# A helical minibinder against Hyphomicrobiales endonuclease I

Target, endonuclease I from Hyphomicrobiales: MGVSKGNWRQARKASWNRTDKSSEAVGLRQGFRSGLEEINARHLEAHGVEVRFETIKVPYVVPETRRTYTPDFPLPNGIIVETKGKLEPKDRAKHLFIKLQHPDLDIRFVFQRPHDKIVKGSKTTYAMWAEKYGFKWATRVIPVDWLKETGPARKPEEVLNG

Starting binder, 79 residues: MNFKRLFRAIQRAFREAMEYLERFRRHHHHHHHHHDRERVREIVHYIKRIIRILARDDNDEDDYRELRSLLRRLRRVLQ

A model of the two together, with the target as the first chain:
């Protein structure tokens, strides 16, 4: 049942009001930005995986500004999962800066709609963009196979402390 | 050159660039030559342009030619 930070367990009762929009509204009230985050938190819990939600900070540089990225789900095995409803130019630039500066972090995307296009009129979908830059991706929920992986040889705490 | 090789080359150059910028930042209270400040500005310019091109859209052949040119210029400044 473990959520290391974010205290999502205690906020859960405040969100018990059910409506047609309830999953998105519940996510926001529990500190989740979307229903996709909540669905995946429940999915991790159901599979006996400690839910770590926004518990780590990844520093990076956009010259000459220092920035911090807070992943949605740093998994206990060291895989870092980012859930995404939209992948805008700013998101793409952000993750490129992070990928270039932290190549040893295993960052993966879970897209609400992986076949949406990156820009109007483009032939490139979010999934194709992810593959182009070496990001593994999935639709809606974190694949069970990812939970079963050993994970990266260097865990995020080792990579980020170096 | 396929994109995978190009991206790895960009990645190596970015690592070198970040190291240079960190060294310059750590010595910011020391006297710096005009050449060093100008070199920093060029490095920042090339880095931002490379990422902007990569992040903007699908990228076509003209974009890949520009990326290769920017990478060469970045490498030269880093030497």
């Amino acid at each position: 049942m473990g959520v290391s930070k974010g205290n999502w367990r205690q906020a859960r009762k405040a969100s018990w009001n059910r409506t047609d929009k309830s999953s998105e509204a519940v996510g926001l009230r529990q500190g989740f930005r979307s229903g996709l985050e909540e669905i995946n938190a429940r999915h991790l819990e159901a599979h006996g995986v400690e839910v770590r939600f926004e518990t780590i900070k990844v520093p990076y540089v956009v010259p000459e500004t220092r920035r911090t990225y807070t992943p949605d789900f740093p998994l206990p095995n060291g895989i870092i999962v980012e859930t995404k409803g939209k992948l805008e130019p700013k998101d793409r630039a952000k993750h490129l800066f992070i990928k270039l500066q932290h190549p040893d972090l295993d960052i993966r995307f879970v897209f609400q709609r992986p076949h949406d296009k990156i820009v109007k009129g483009s032939k490139t979908t979010y999934a194709m963009w992810a593959e182009k830059y070496g990001f593994k991706w999935a639709t809606r929920v974190i694949p069970v196979d990812w939970l079963k992986e050993t994970g990266p040889a260097r865990k995020p705490e080792e990579v980020l402390n170096g | 050159m396929n994109f995978k090789r190009l991206f790895r080359a960009i990645q190596r150059a970015f690592r070198e660039a970040m190291e240079y910028l960190e060294r310059f930042r750590r010595h910011h209270h020391h006297h710096h030559h005009h050449h060093d400040r100008e070199r920093v500005r060029e490095i920042v310019h090339y880095i931002k342009r490379i990422i902007r091109i990569l992040a903007r859209d699908d990228n076509d052949e003209d974009d890949y030619r520009e990326l290769r040119s920017l990478l060469r210029r970045l490498r030269r400044v880093l030497q």

The site centers on a helical stretch of the target carrying Arg92, Ala93, Leu96, Phe97, Leu100 and Gln101. Val61, Pro63, Glu64 and Arg66 form one edge. Trp129, Lys132, Tyr133 and a loop bearing Ser122 and Thr124 form the other. The binder presents two helices and the loop after helix 2. Residues named here with numbers below 60 are the binder's, and the rest are the target's.

All structures and outcomes are model predictions, not experimental results. Each step is compared with the parent sequence, the best design up to that point.

## Helix 2, its trailing loop and the Arg66 edge

Step 1. With Ile51Val and Ile53Val in helix 2, affinity for the target will probably fall sharply. Ile51 packs on target Ala93, Leu96 and Phe97, while valine, one carbon shorter, reaches only Phe97. Binder Ala55 also loses its hold on Arg92. Position 53 has no steady contact in either form, so an underfilled patch at 51 is the likelier cause.

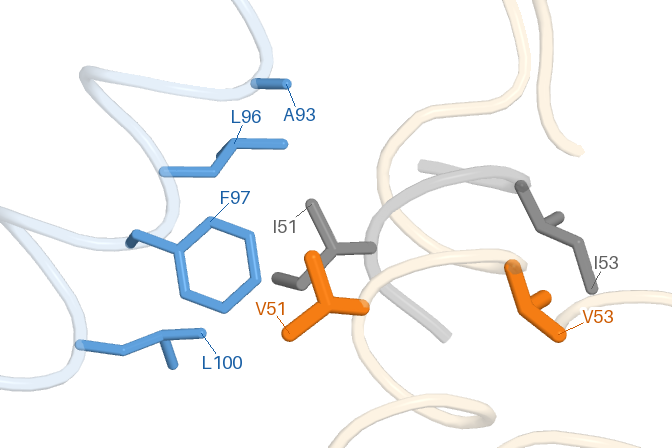
Ile51Val and Ile53Val near target Ala93, Leu96, Phe97 and Leu100, with old side chains gray, new ones orange and target residues blue. In every panel, a dashed line is a polar contact in that particular model; the discussion ignores those that don't recur across predictions.

Step 2. Carrying Arg25Gln in helix 1 and Val44Met in helix 2, the modelled complex appears far less stable than the parent's. Arg25 lies against target Arg66 despite their like charges, and Val44 packs on Pro63 and Glu64. The variant cannot be placed reliably, so contacts offer no explanation.

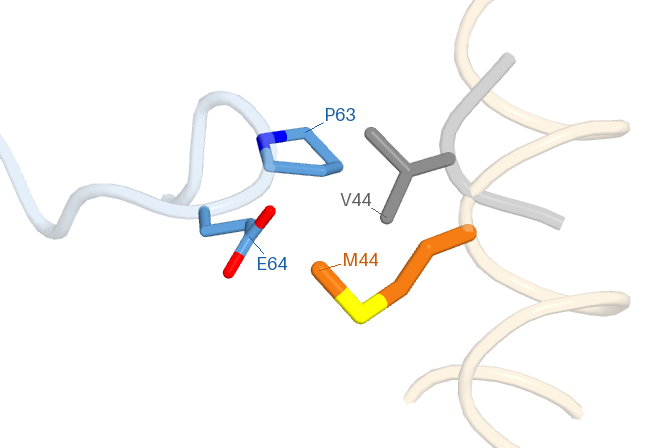
Val44Met beside target Pro63 and Glu64.

Step 3. Applied to the parent sequence, Arg56Ala and Asp58His are predicted to disfavor binding. At the end of helix 2, Arg56 makes a backbone hydrogen bond to target Arg92, whereas alanine only grazes Ile118. Loop residue Asp58 hydrogen-bonds to Ser122, Thr124 and the Lys123 backbone, and histidine keeps none of this. A new salt bridge from binder Asp57 to Lys132 apparently cannot compensate.

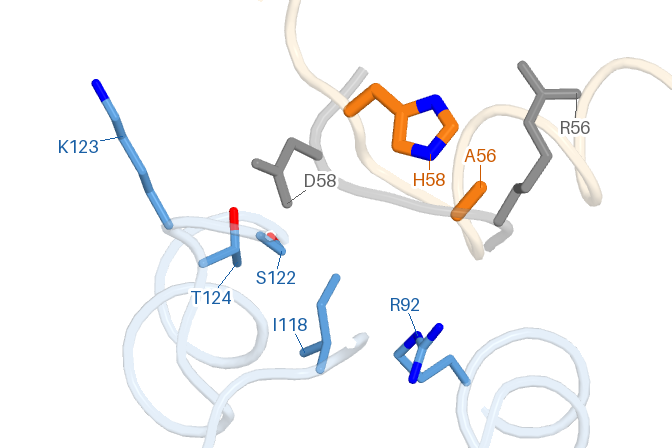
Asp58His and Arg56Ala with target Arg92, Ile118, Ser122, Lys123 and Thr124.

Step 4. With Arg25Tyr and the loop replacement Asn59Asp, predicted affinity drops steeply. Locally both look attractive: Tyr25 trades the like-charge contact with target Arg66 for packing and a hydrogen bond on Glu64, and Asp59 turns a hydrogen bond with Lys132 into a salt bridge. However, binder Arg56 lets go of Arg92 and Asp58 of Ser122, which may outweigh the gains.

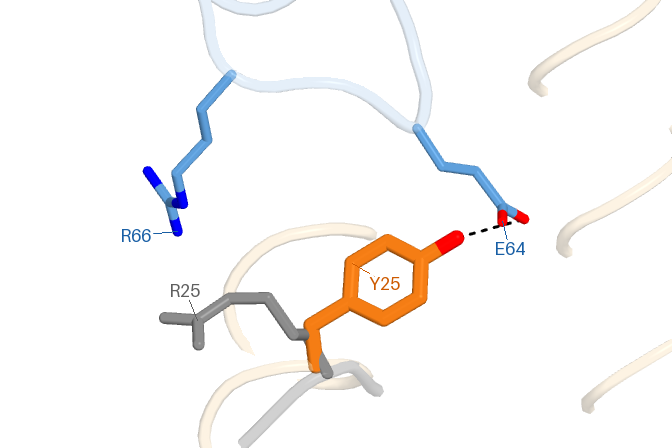
Arg25Tyr near target Glu64 and Arg66.

## The two ends of the interface

Step 5. Carrying Phe3Leu and Glu22Asp, both in helix 1, the complex is predicted to be much less stable. In the parent, Phe3 packs on target Lys132 and Tyr133, and Glu22 forms a salt bridge with Arg66. No trustworthy binding mode emerges. Smaller side chains might weaken both ends of the helix's footprint, but that is conjecture.

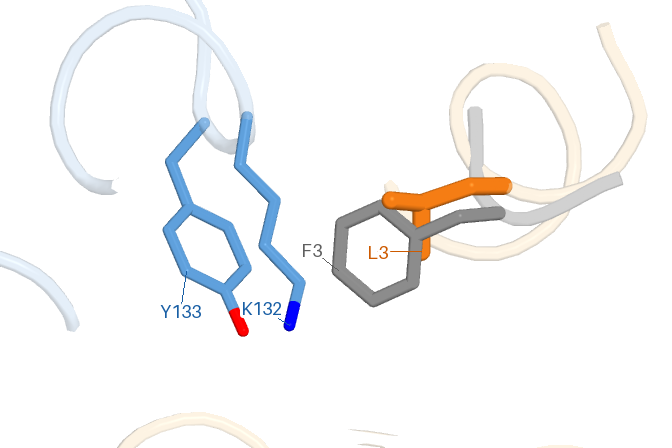
Phe3Leu beside target Lys132 and Tyr133.

Step 6. Applied to the parent sequence, Val44Ser and Arg56Glu in helix 2 are expected to favor binding. Ser44 keeps target Pro63 but leaves Glu64, which binder Val40 now touches. Glu56 retains the backbone hydrogen bond to Arg92, while Gln11 loses its bond to the Lys99 backbone. These contacts do not readily explain the gain, though a negative charge near Arg92 may help. Both replacements enter the parent sequence.

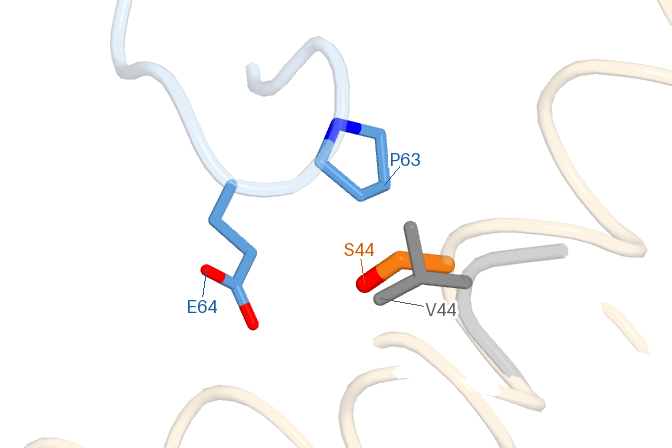
Val44Ser beside target Pro63 and Glu64.

Step 7. Given Leu54Ile in helix 2 and Asp58Leu in the loop, affinity will probably decrease greatly. Ile54 adds target Leu96 to the existing packing on Tyr133. Leu58 makes a backbone hydrogen bond to Lys132 but gives up the polar network around Ser122 and Thr124, even as binder Asp57 picks up Ser122 and Ile118. As in step 3, losing the aspartate is a plausible cost.

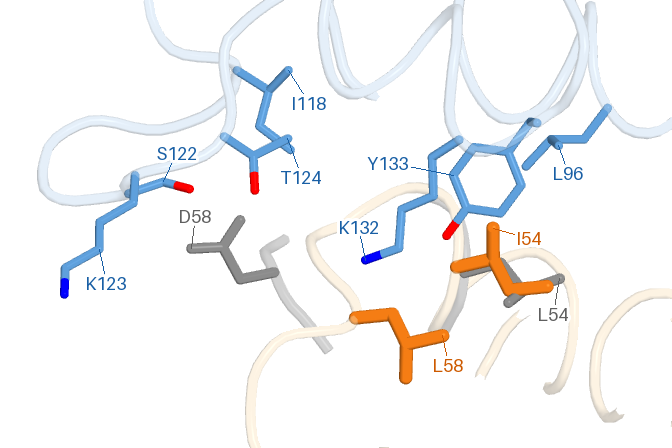
Asp58Leu and Leu54Ile among target Leu96, Ser122, Thr124, Lys132 and Tyr133.

Step 8. Carrying Arg25Ile and the helix 2 replacement Val40Ile, the computed complex appears less stable. Ile40 packs on target Glu64 just as valine does, while Ile25 merely brushes Glu64 and Arg66. Every variant so far without Arg25 fares worse, suggesting that its long side chain offers something despite the charge, although it is never replaced alone.

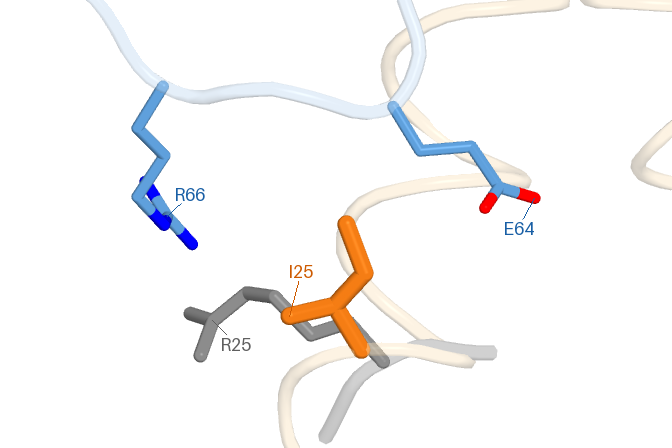
Arg25Ile near target Glu64 and Arg66.

Step 9. Applied together, Glu22Trp and the helix 2 replacement Ala55Leu strongly disfavor predicted binding. Trp22 packs on target Arg66 but cannot form a salt bridge. Leu55 adds Leu96 to its packing on Arg92 and Ala93, yet loses the backbone hydrogen bond to Arg92. Binder Leu21 and Arg25 leave Pro63 and Arg66 while Phe7 and Gln11 gain Lys99, suggesting that the extra bulk shifts helix 1.

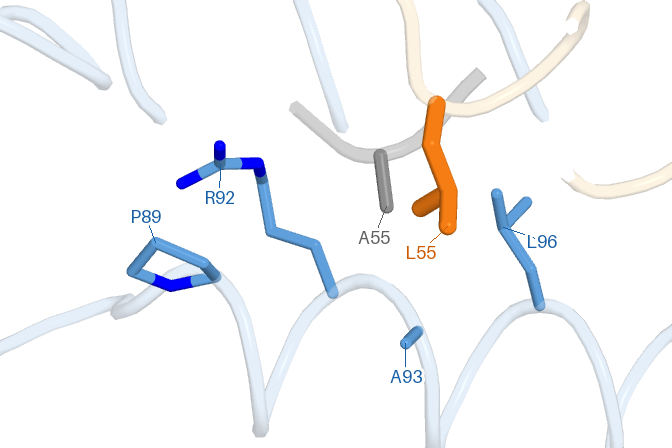
Ala55Leu with target Pro89, Arg92, Ala93 and Leu96.

## The helix faces over Phe97 and Leu100

Step 10. With Phe7Met and Met18Pro in helix 1, affinity is expected to fall a long way. Met7 keeps target Tyr133 but loses Leu100. Met18 packs on Val61, Pro63 and Gln101, and proline holds none of them. Proline also lacks the backbone NH that a helix needs, making it the stronger suspect.

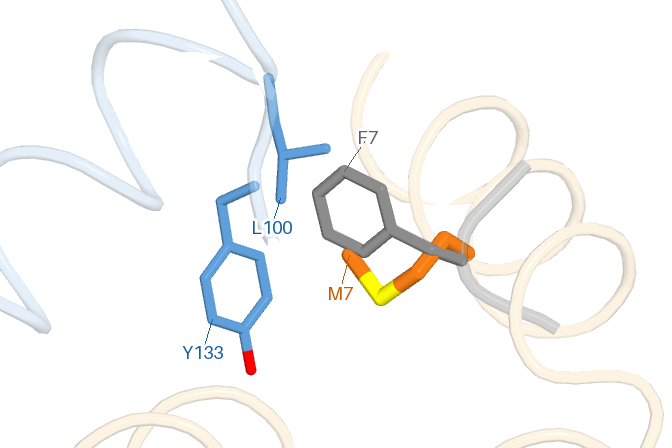
Phe7Met near target Leu100 and Tyr133.

Step 11. Carrying Phe3His and the helix 2 replacement Ile47Lys, the modelled complex appears far less stable. The variant has no dependable placement to inspect. In the parent, Ile47 sits on target Pro63 and Phe97, a nonpolar surface where a charge is probably costly. Histidine may also be a poor substitute for Phe3 against Lys132 and Tyr133.

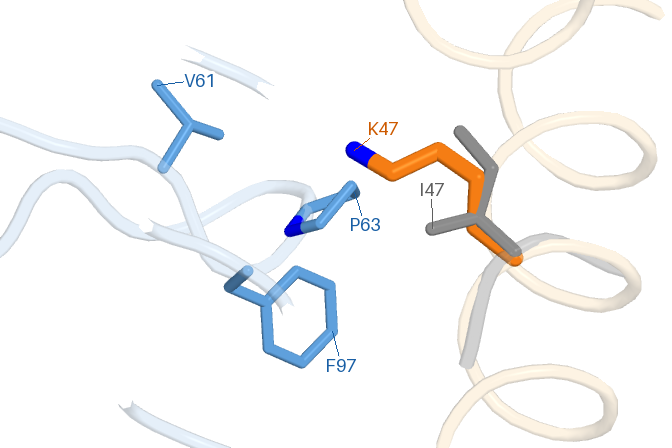
Ile47Lys, with the variant laid onto the parent's pose, near target Val61, Pro63 and Phe97.

Step 12. Applied to the parent sequence, Phe14His and Met18Ile in helix 1 are predicted to favor binding. His14 preserves the ring packing on target Phe97 and Leu100, and adds packing and a hydrogen bond with Gln101. Ile18 keeps Val61 and Gln101 but releases Pro63. A polar ring seems well suited to this border between nonpolar surface and an amide, though the credit cannot be divided. Both replacements are carried forward.

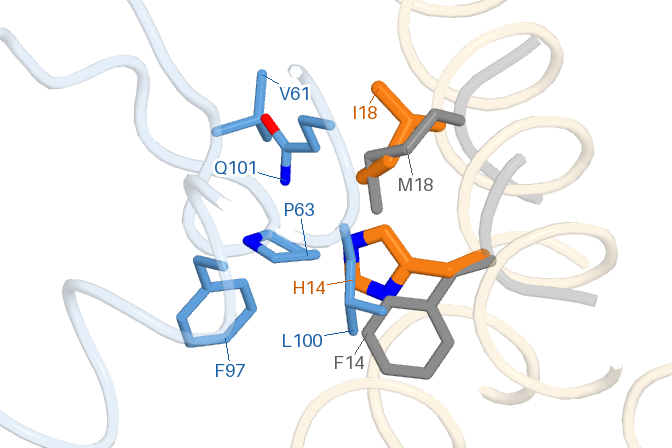
Phe14His and Met18Ile with target Val61, Pro63, Phe97, Leu100 and Gln101.

Step 13. With Arg15Glu in helix 1 and Ala55Ile, affinity will probably stay about the same. Arg15 only skims target Leu100 and Pro103, and glutamate has no steady contact. Ile55 keeps the Arg92 backbone hydrogen bond and extends its packing to Pro89, while Leu96 passes from binder Ile51 to Leu54. Position 55 evidently tolerates some bulk. The parent sequence is retained.

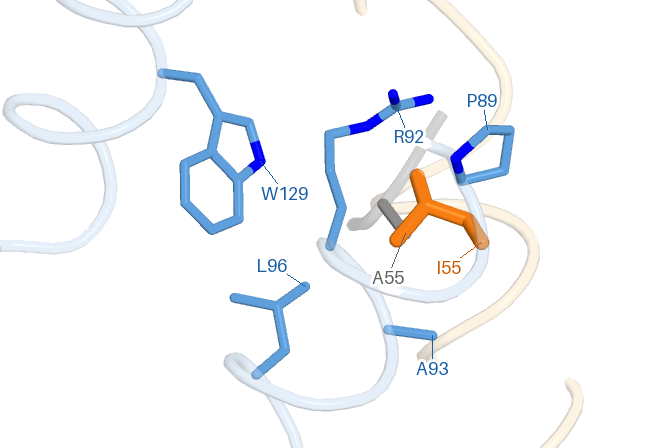
Ala55Ile with target Pro89, Arg92, Ala93, Leu96 and Trp129.

Step 14. Carrying Phe3Trp and Ile18Ser, the complex is computed to be much less stable. Trp3 touches target Lys132 but no longer Tyr133, and the small, polar Ser18 leaves Val61 and Gln101. The Glu22 salt bridge to Arg66 and the Ile47 packing on Phe97 also disappear. New contacts from binder Ile51 to Leu100 and Asn59 to Tyr133 seem insufficient to offset these losses.

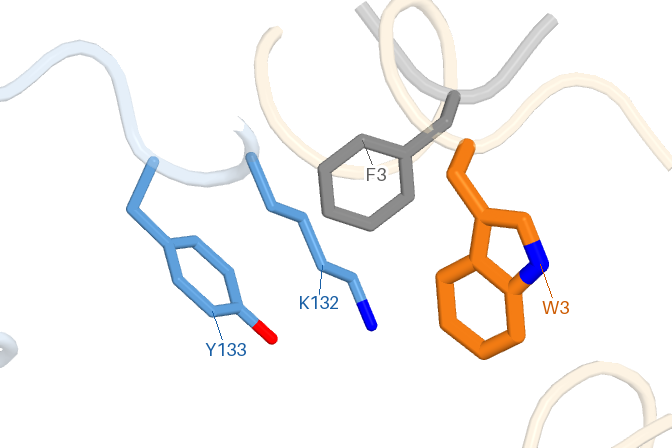
Phe3Trp beside target Lys132 and Tyr133.

## The charged edge and the Leu96–Tyr133 surface

Step 15. Applied to the parent sequence, Glu22Asp and Leu54Arg are expected to disfavor binding heavily. The predicted pose is too uncertain to read. Aspartate may be too short for the salt bridge to target Arg66. Arginine would put a charge where Leu54 packs on Tyr133 and hydrogen-bonds to it through the backbone.

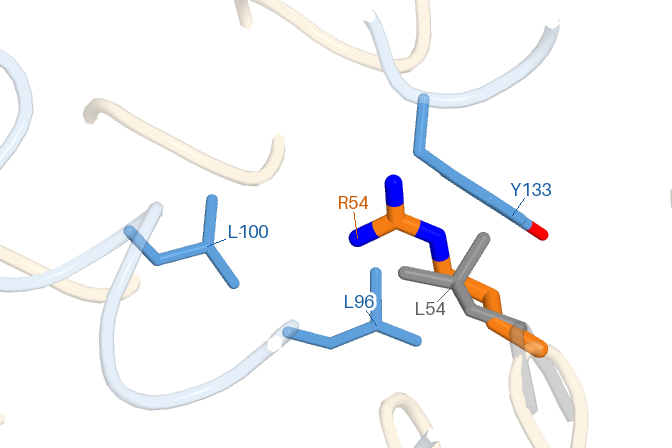
Leu54Arg near target Leu96, Leu100 and Tyr133.

Step 16. Given Glu22Leu and Ile51Ser, predicted affinity decreases sharply. Leu22 forfeits the salt bridge and only grazes target Val61 and Arg66. Ser51 keeps Phe97 but loses Ala93 and Leu96, as valine does in step 1. Binder Ala55 again stops packing on Arg92, and Arg25 leaves Arg66. The recurring pattern suggests that Ile51 helps seat helix 2.

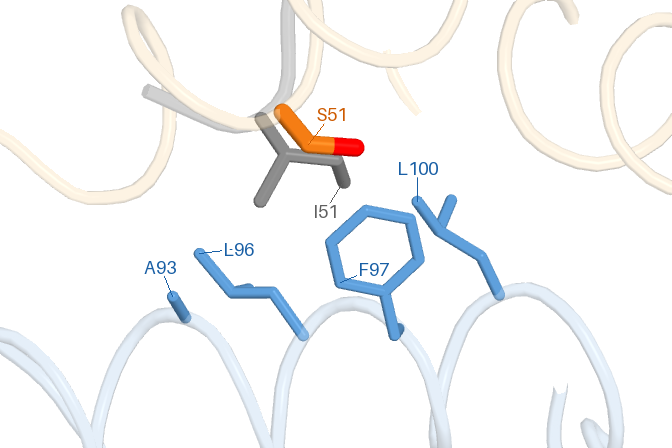
Ile51Ser with target Ala93, Leu96, Phe97 and Leu100.

Step 17. Carrying Val40Arg and Leu54Met, the modelled complex appears more stable than the parent's. Arg40 replaces simple packing on target Glu64 with a salt bridge. Met54 spans Leu96 and Tyr133, and its backbone hydrogen bond moves from Tyr133 to Trp129. Binder Asp57 gains packing and a salt bridge with Lys132, plus a hydrogen bond to Tyr133. Flexible methionine may let the loop settle, since Ile54 reaches the same two side chains without these Asp57 contacts. Both replacements join the parent sequence.

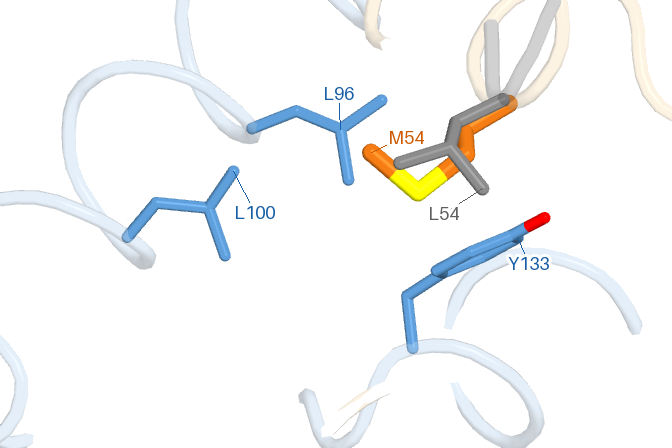
Leu54Met near target Leu96, Leu100 and Tyr133.

Step 18. Applied to the parent sequence, Phe7Leu and Arg40Gln are predicted to be roughly binding-neutral. Leu7 keeps target Tyr133 and loses Leu100, which binder Ile10 takes up. Gln40 gives up the Glu64 salt bridge. Binder Gln11 exchanges its Lys99 backbone bond for packing on Pro103, and Asn59 bonds to Thr124. The Arg40 bridge thus looks dispensable, although these gains may mask its loss. The parent sequence stays.

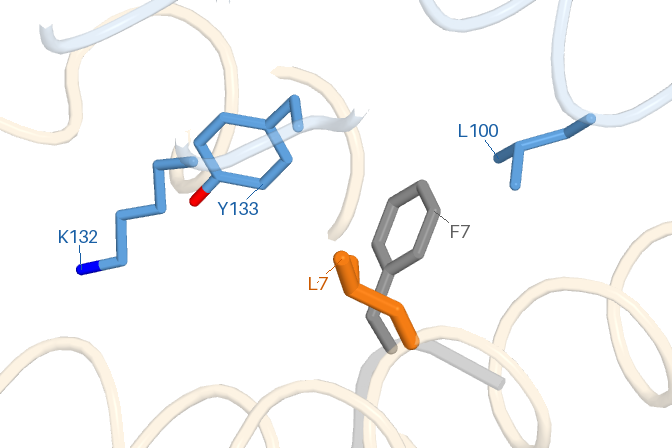
Phe7Leu with target Leu100, Lys132 and Tyr133.

## The whole interface

The best design comes from step 17 and carries Phe14His, Met18Ile, Val40Arg, Val44Ser, Leu54Met and Arg56Glu. It is predicted to bind far better than the starting binder, with a confidently modelled interface.

Final sequence: MNFKRLFRAIQRAHREAIEYLERFRRHHHHHHHHHDRERRREISHYIKRIIRIMAEDDNDEDDYRELRSLLRRLRRVLQ

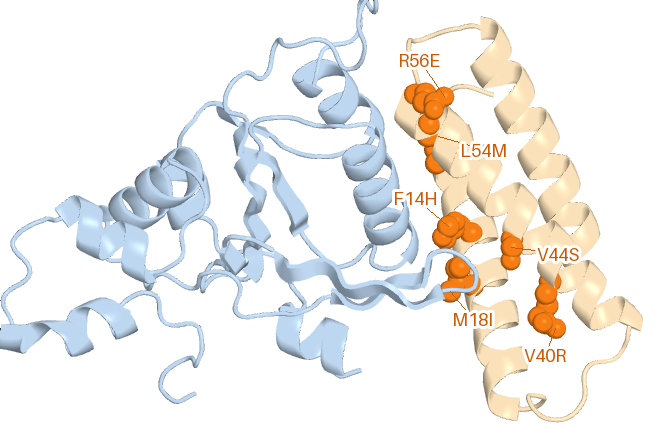
The whole final complex, with the target pale blue, the binder pale orange and side chains that differ from the start as orange spheres.

## What the target wants

Because replacements come in pairs, preferences at single positions remain inferences. In the center, the predictions favor nonpolar side chains that fill the surface: Ile47 on target Pro63 and Phe97, Ile51 on Ala93, Leu96 and Phe97, and Met54 between Leu96 and Tyr133. Along helix 1 they favor Phe3 against Lys132 and Tyr133, a hydrogen-bonding ring such as His14 beside Gln101, and a hydrophobic residue at 18 on Val61.

At the edges, they favor Glu22 paired with target Arg66, a retained Arg25, the backbone bond from position 55 to Arg92, and polar loop residues Asp57 and Asn59 facing Lys132. Asp58 looks worth keeping, though its early hydrogen bonds are not among the final contacts. Positions 7, 15, 40 and 55 allow some variation.

The predictions argue against shrinking 51, placing a positive charge at 47 or 54, putting proline or serine at 18, and replacing Phe3 or Glu22. They also give little reward for a new local contact that comes at the expense of established ones elsewhere.